# Side-chain swaps in a minibinder against an Rrf2 family regulator

The starting design was a helical minibinder of 64 residues, modelled with its second and third helices lying against an Rrf2 family transcriptional regulator from Eubacteriales. All structures were computed, and whether a swap strengthened, weakened or preserved binding was likewise judged by computation rather than experiment.

Target sequence: MIVSTKGRNALKLMMCLAQVDDQAYTPLKVISAQQNISLKYLENITSMLSKKKFVEAASGKGGGYRLSRPPEQYSVGEILRAVEESIEPVKCIENGTPICETADSCSTLPIWKGLSALINNYLNSITLADAVNYKDEGEDVT

Starting binder sequence: GLSRRERAERLYEEAKRKINEKAKETDDEDYIEWARFILFILKRNLDEEGIEDILEEFIKVLEQ

The predicted pose of the binder on its target:
Amino acid sequence: MIVSTKGRNALKLMMCLAQVDDQAYTPLKVISAQQNISLKYLENITSMLSKKKFVEAASGKGGGYRLSRPPEQYSVGEILRAVEESIEPVKCIENGTPICETADSCSTLPIWKGLSALINNYLNSITLADAVNYKDEGEDVT
Amino acid sequence: GLSRRERAERLYEEAKRKINEKAKETDDEDYIEWARFILFILKRNLDEEGIEDILEEFIKVLEQ
Repeated sequence: MIVSTKGRNALKLMMCLAQVDDQAYTPLKVISAQQNISLKYLENITSMLSKKKFVEAASGKGGGYRLSRPPEQYSVGEILRAVEESIEPVKCIENGTPICETADSCSTLPIWKGLSALINNYLNSITLADAVNYKDEGEDVT
Repeated sequence: GLSRRERAERLYEEAKRKINEKAKETDDEDYIEWARFILFILKRNLDEEGIEDILEEFIKVLEQ
């Protein structure tokens, strides 16, 4: 499975919010400038995250967005699933083409289900707080 | 013969080489980043039952 640009940017947004004062709201234009992500694209992402109650908005001067929970209370898996249609490995590895064209099957599907389980177990075990610390060490696990 | 873990480690190194080769052939950074993430997941799970089959299938995908 390939994490799309949308999933990467959602995680970047959440990580930015995790690194500020937990009482402060951050305007999207600040994140847009810091991460070089268009404001319109960030508005779309925050709409999805807000529907899941992952972020809170405040309007007016000094408004913006903040996390709804402490960073250690989000998994990377749930963040990605909030904005992606799917995080399954099938088709993403071959640019949307199934790896095996023969049948509904049977020969490779259990293999990909096994990989899916390993991926989901890992992503569900990594908190947003973990992701912030991991990135500071120079590796990107998403 | 090689143990299950040792066979899995050899397949892991082969997949790693294939990703490095693919990275020289393509500008699709998202594909390469995802492939490296899958490799990272597989490395953490080299003792899992069935990991060899997953590694073999992953290598086939990388060759396409």

On binder helix 2, E33 formed a salt bridge with target R8, and W34 rested on target M1 and I2. Binder F37, I38, F40, I41, R44 and N45 covered the target's helical stretch from L115 to L123, with F40 also reaching target V141. From helix 3, binder D53, I54, E57 and V61 covered the adjoining stretch, target T108 to L115.

Each candidate carried one or more swaps in the binder and was compared with the reference, the best design up to that point.

## 1. E57G

In this model, E57G appeared to leave the binder far worse at binding the target. Binder E57, on helix 3, had packed against target T108, I111 and W112, whereas the glycine candidate could not be placed with confidence. Glycine has no side chain to cover that surface and also tends to destabilize helices, so either effect may have contributed.

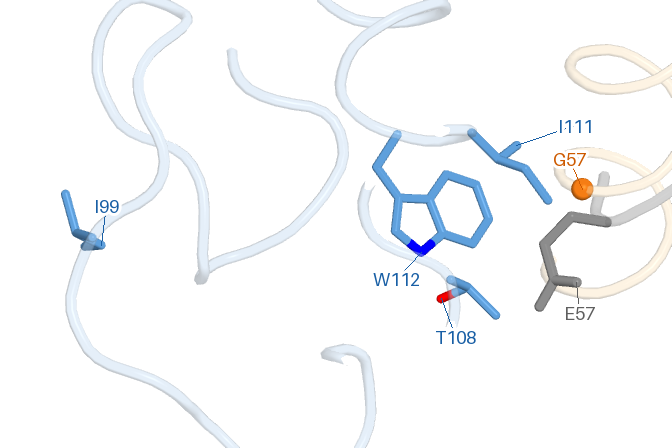
The E57G site beside target T108, I111 and W112, with the old side chain in gray, the new residue in orange and target residues in blue. The close-ups each come from a single predicted structure, whose polar contacts are dashed; only those that persist from model to model count as bonds in the text.

## 2. F37L

Carrying F37L, the predicted complex appeared less stable than the reference. The binder's phenylalanine on helix 2 had lain against target I119, Y122 and L123, while the smaller leucine reached only target V141. The pose shifted: binder L42 gained target L115, but binder W34 lost target M1 and I2. In this setting, the ring may have helped hold the binder in register.

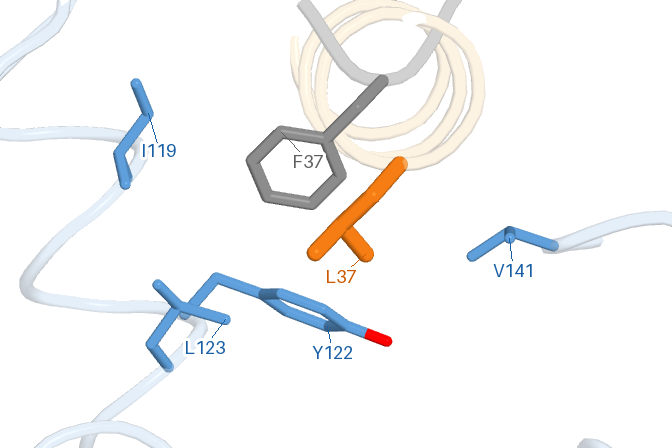
The F37L swap with target I119, Y122, L123 and V141.

## 3. E33N and F37L

The E33N/F37L candidate was predicted to be a weaker binder than the reference. Binder N33, shorter than glutamate and uncharged, only grazed target R8 where there had been a salt bridge, and L37 found no consistent partner. Binder D30 gained packing on target S4 and T5 and a hydrogen bond to the T5 backbone, apparently too little to compensate. Since F37L had already fared worse alone, the effect of E33N remained unclear.

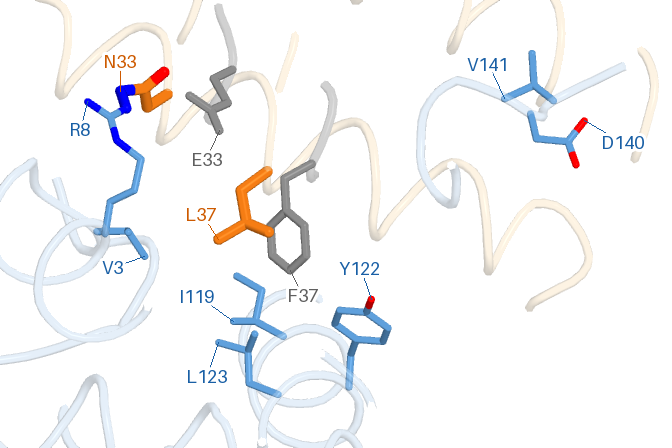
The E33N and F37L swaps with target V3, R8, I119, Y122, L123 and V141.

## 4. F37W and R44Y

As a variant of the reference, F37W/R44Y was computed to be a far weaker binder. Binder F37 and R44 had both packed on target Y122, with F37 also meeting target I119 and L123. No reliable arrangement emerged for the candidate. A larger ring at one position and a rigid ring at the other may have crowded the tyrosine, although the two swaps could not be separated.

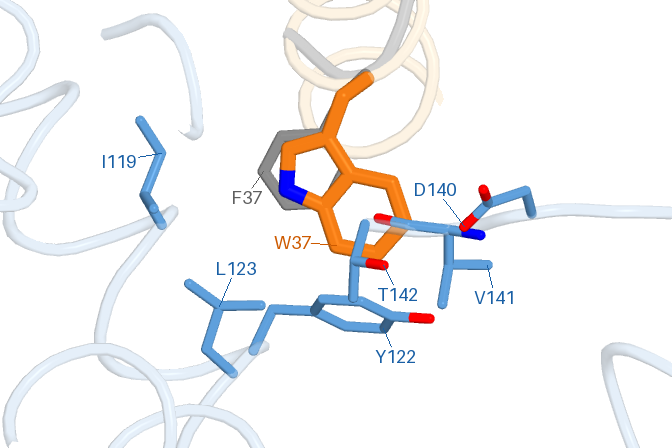
F37W, overlaid on the reference pose, with target I119, Y122, L123 and V141.

## 5. W34S and F40L

In the model, W34S with F40L left the binder better at binding the target. Binder W34 had packed on M1 and I2 in the target's N-terminal loop; serine kept M1 and added a hydrogen bond to the backbone of target V3. Binder L40 made no persistent contact where phenylalanine had touched target Y122 and V141.

Nearby, binder D30 gained packing on target S4 and a hydrogen bond to the target T5 backbone, while binder E33 now lay against target V3. Removing the bulky indole may have let the loop approach and offer its backbone for hydrogen bonding, but neither swap was tested alone. Both were carried into the new reference.

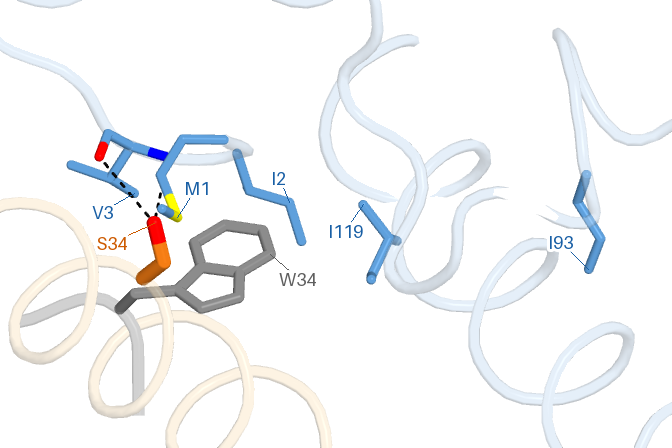
The W34S swap with target M1, I2 and V3.

## 6. N45Y

With N45Y, the modelled complex appeared much less stable than the reference. Binder N45 had sat against target L118, and the tyrosine candidate had no dependable pose. Although an aromatic ring can pack well on leucine, there may have been too little room for one at this end of helix 2.

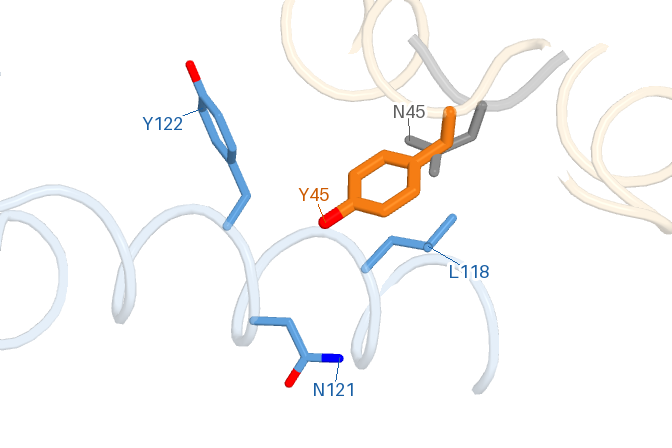
The N45Y swap with target L118, N121 and Y122.

## 7. E33K

The E33K candidate was a weaker binder than the reference in the prediction. Lysine preserved the packing of binder E33 on target V3 and also reached target R8, but this brought two positive charges close together. Their repulsion probably outweighed the added contact.

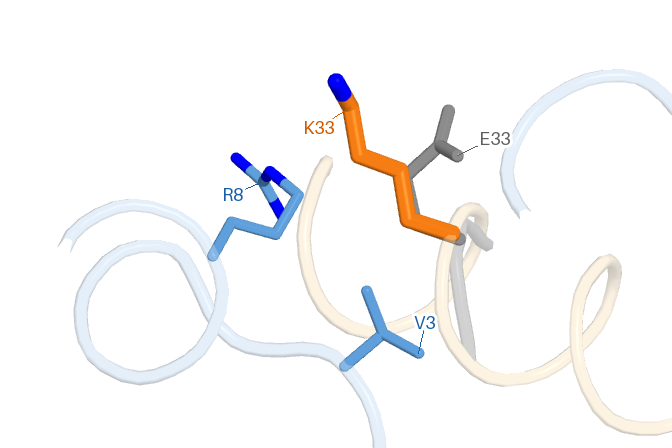
The E33K swap with target V3 and R8.

## 8. I54V

Relative to the reference, I54V was predicted to bind the target far more weakly. Binder I54, on helix 3, had fitted against target I111, G114 and L115; with valine, the binder's position became uncertain. A glycine such as target G114 leaves a hollow on a helix surface, and valine, one carbon smaller than isoleucine, may have been unable to fill it.

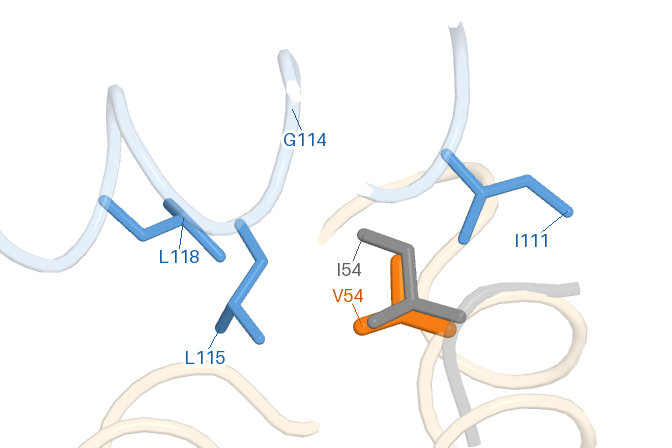
The I54V swap with target I111, G114 and L115.

## 9. I41F

In this model, I41F appeared to make the binder much worse at binding the target. Binder I41 had nestled among target L118, I119 and Y122, and no trustworthy pose was obtained with phenylalanine. Both side chains are hydrophobic, which suggested that the broad, flat ring was a poor match in size or shape.

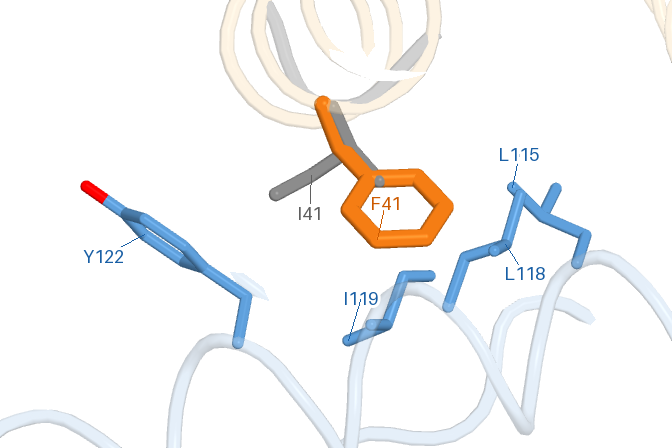
I41F, overlaid on the reference pose, with target L115, L118, I119 and Y122.

## 10. E33Q

Carrying E33Q, the computed complex appeared more stable than the reference. In the reference, binder E33 had packed on target V3 and no longer held its original salt bridge. Glutamine instead packed on target R8 and hydrogen-bonded to it. Binder F37 gained target I119 and T142, while binder L42 lost target L115.

The neutral amide presumably suited R8 because it retained glutamate's reach and could accept a hydrogen bond without lysine's repulsion. E33Q joined W34S and F40L in the reference.

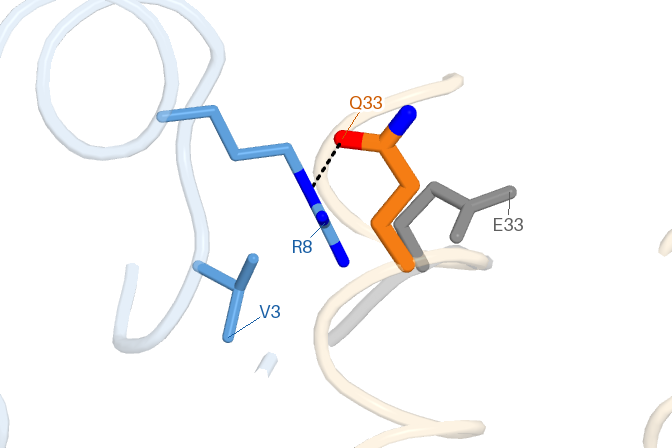
The E33Q swap with target V3 and R8.

## 11. I51E

The I51E candidate was predicted to be a far weaker binder than the reference. Binder I51 had only brushed target L118, yet the glutamate candidate lacked a credible pose. So slight a contact did not explain the result. One possibility was that the charge disturbed the packing of helix 3 within the binder.

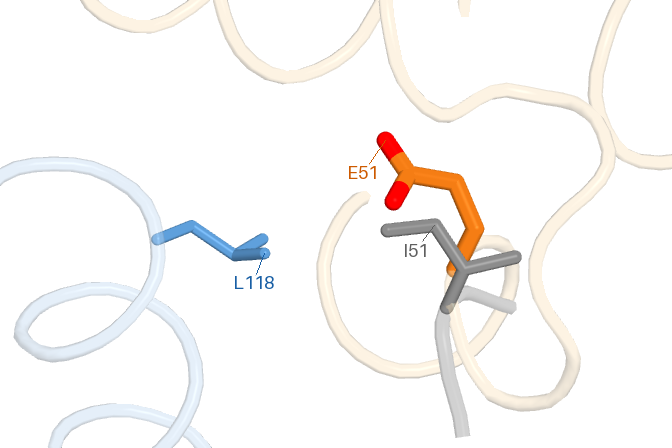
The I51E swap with target L118.

## 12. R44Q

As a variant of the reference, R44Q was a far weaker binder in the model. Binder R44 had lain against target Y122, and the glutamine candidate could not be positioned reliably. Arginine offers an aromatic ring both a long aliphatic stem and a flat, positively charged tip. Glutamine is shorter and neutral, and the tyrosine in candidate 4 also lacked the charge and flexibility, so these features may have mattered.

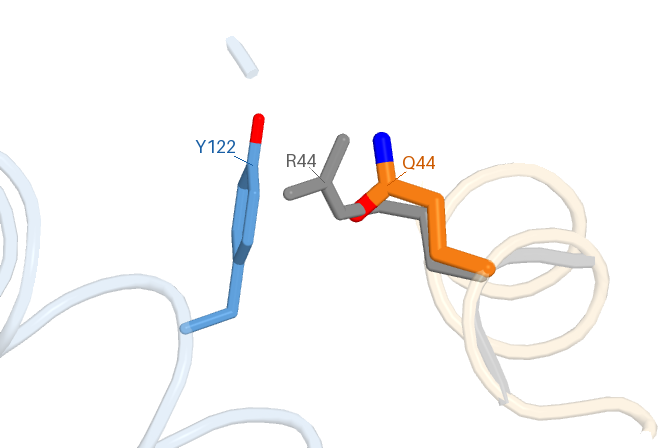
The R44Q swap with target Y122.

## 13. I38M and F58K

In this model, I38M with F58K appeared to leave the binder far worse at binding the target. Binder I38 had spanned target I2 and L115, whereas binder F58 had scarcely met target W112. The candidate's placement was unresolved. Flexible methionine may have fitted less snugly, or lysine may have disrupted hydrophobic packing around helix 3; the pair did not distinguish these explanations.

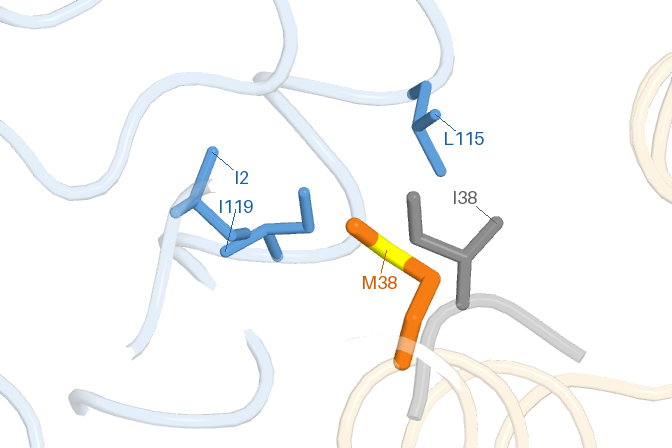
The I38M swap with target I2, L115 and I119.

## 14. F37L

Carrying F37L, the predicted complex appeared more stable than the reference, which by then contained E33Q, W34S and F40L. Binder F37 had touched target I2, V3, I119, Y122, L123 and T142, of which leucine kept only I2 and T142. However, binder D30 gained a salt bridge with target R8, and binder L42 regained target L115.

The same swap had fared worse in candidate 2, so its value depended on the surrounding sequence. With the end of helix 2 now hydrogen-bonded to the target's N-terminal region, a smaller side chain may have allowed better seating on either side. F37L was carried into the reference.

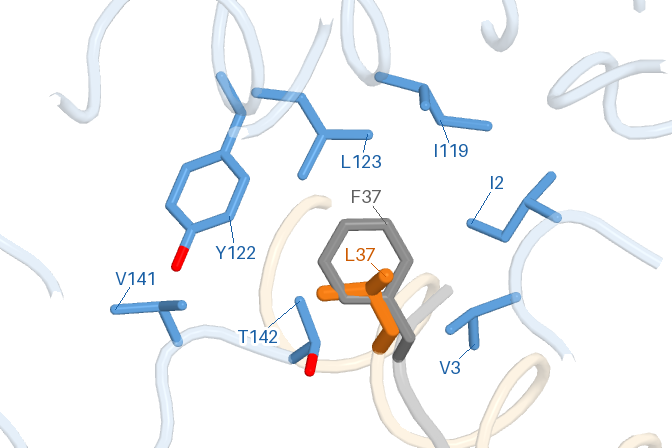
The F37L swap with target I2, V3, I119, Y122, L123 and T142.

## 15. L42K

The L42K candidate was computed to bind far more weakly than the reference. Binder L42 had packed on target L115, and the lysine candidate gave no convincing pose. Placing a charge against this hydrophobic surface probably cost hydration without supplying a compensating partner.

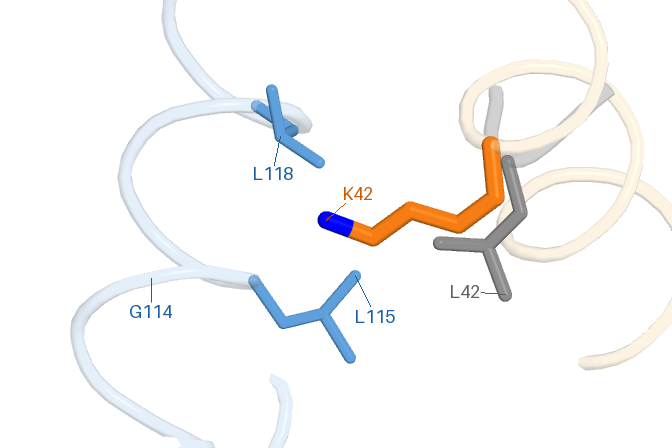
L42K, overlaid on the reference pose, with target G114, L115 and L118.

## 16. D30E and L37E

Compared with the reference, D30E/L37E was predicted to be a much weaker binder. Binder D30 had packed on target M1 and S4, hydrogen-bonded to both the backbone and side chain of target T5, and formed the salt bridge with target R8. Binder L37 had met target I2 and T142.

The candidate could not be placed with any assurance. The longer acid at position 30 may have overshot its partners, and a charge at position 37 may have suited its largely nonpolar surroundings poorly, but neither effect was isolated.

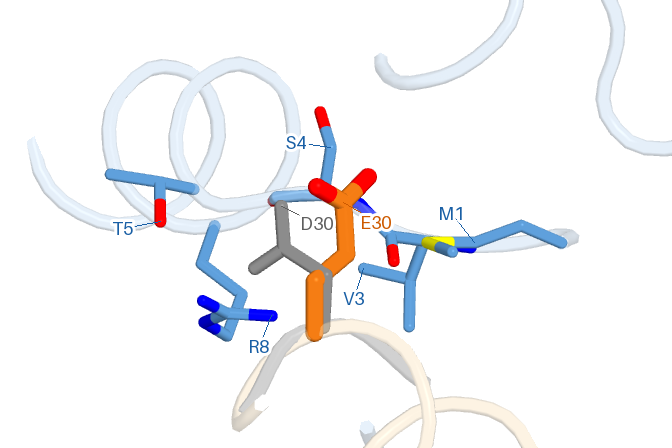
D30E, overlaid on the reference pose, with target M1, S4, T5 and R8.

## 17. D30N

In this model, D30N appeared to leave the binder worse at binding the target. Asparagine retained packing on target S4 and a hydrogen bond to target T5, but lost the R8 salt bridge, the T5 backbone bond and the M1 contact. Binder Q33 and S34 gained packing on target V3, while Q33 lost its packing on target R8 and S34 its bond to the target I2 backbone. Because asparagine is close to aspartate in size, the carboxylate itself appeared to organize this network.

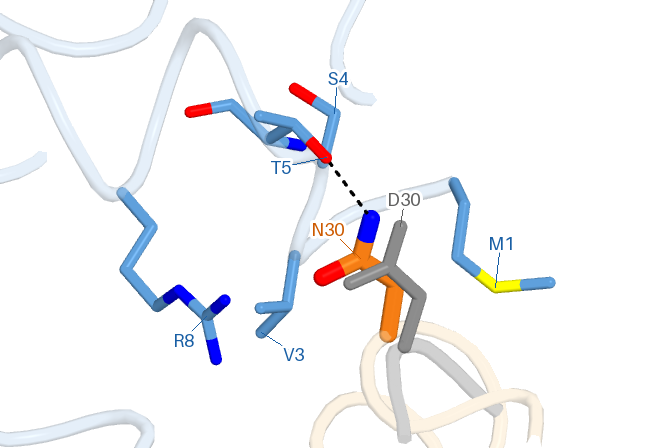
The D30N swap with target M1, V3, S4, T5 and R8.

## The resulting design

The best design overall was candidate 14, carrying E33Q, W34S, F37L and F40L. It was predicted to bind far better than the starting design, and its interface was modelled with confidence.

Final binder sequence: GLSRRERAERLYEEAKRKINEKAKETDDEDYIQSARLILLILKRNLDEEGIEDILEEFIKVLEQ

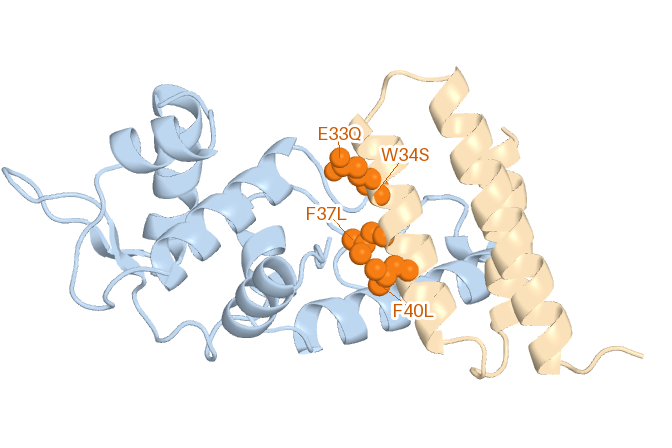
The whole final complex, with the target in pale blue, the binder in pale orange and the side chains that differ from the start as orange spheres.

## What the target wanted from a binder

At the target's N-terminal region, the predictions favored compact or neutral polar side chains led by one short acid. Binder D30 engaged target T5 and R8, Q33 also hydrogen-bonded to R8, and S34 bonded to the backbone of target I2 and V3. Serine's advantage was seen only together with L40, which rested on target Y122 in the final model. Leucine was preferred at binder position 37 only after these swaps and E33Q were in place.

Along the target's helical surface, the predictions favored closely fitting aliphatic side chains: binder I41 against target L118, I119 and Y122, I54 over target G114, and L42 on target L115, alongside I38. Around them, the long side chains of binder R44 and E57 covered target Y122 and the T108, I111 and W112 patch, while compact N45 sat on target L118. Binder D53 and V61 completed the interface but were not varied.

The predictions disfavored aromatic rings at binder positions 41 and 45, shorter side chains at 44, 54 and 57, and the charges tried at hydrophobic positions 42 and 51. Near target R8, they argued against adding a positive charge at binder position 33 or removing the negative one at position 30.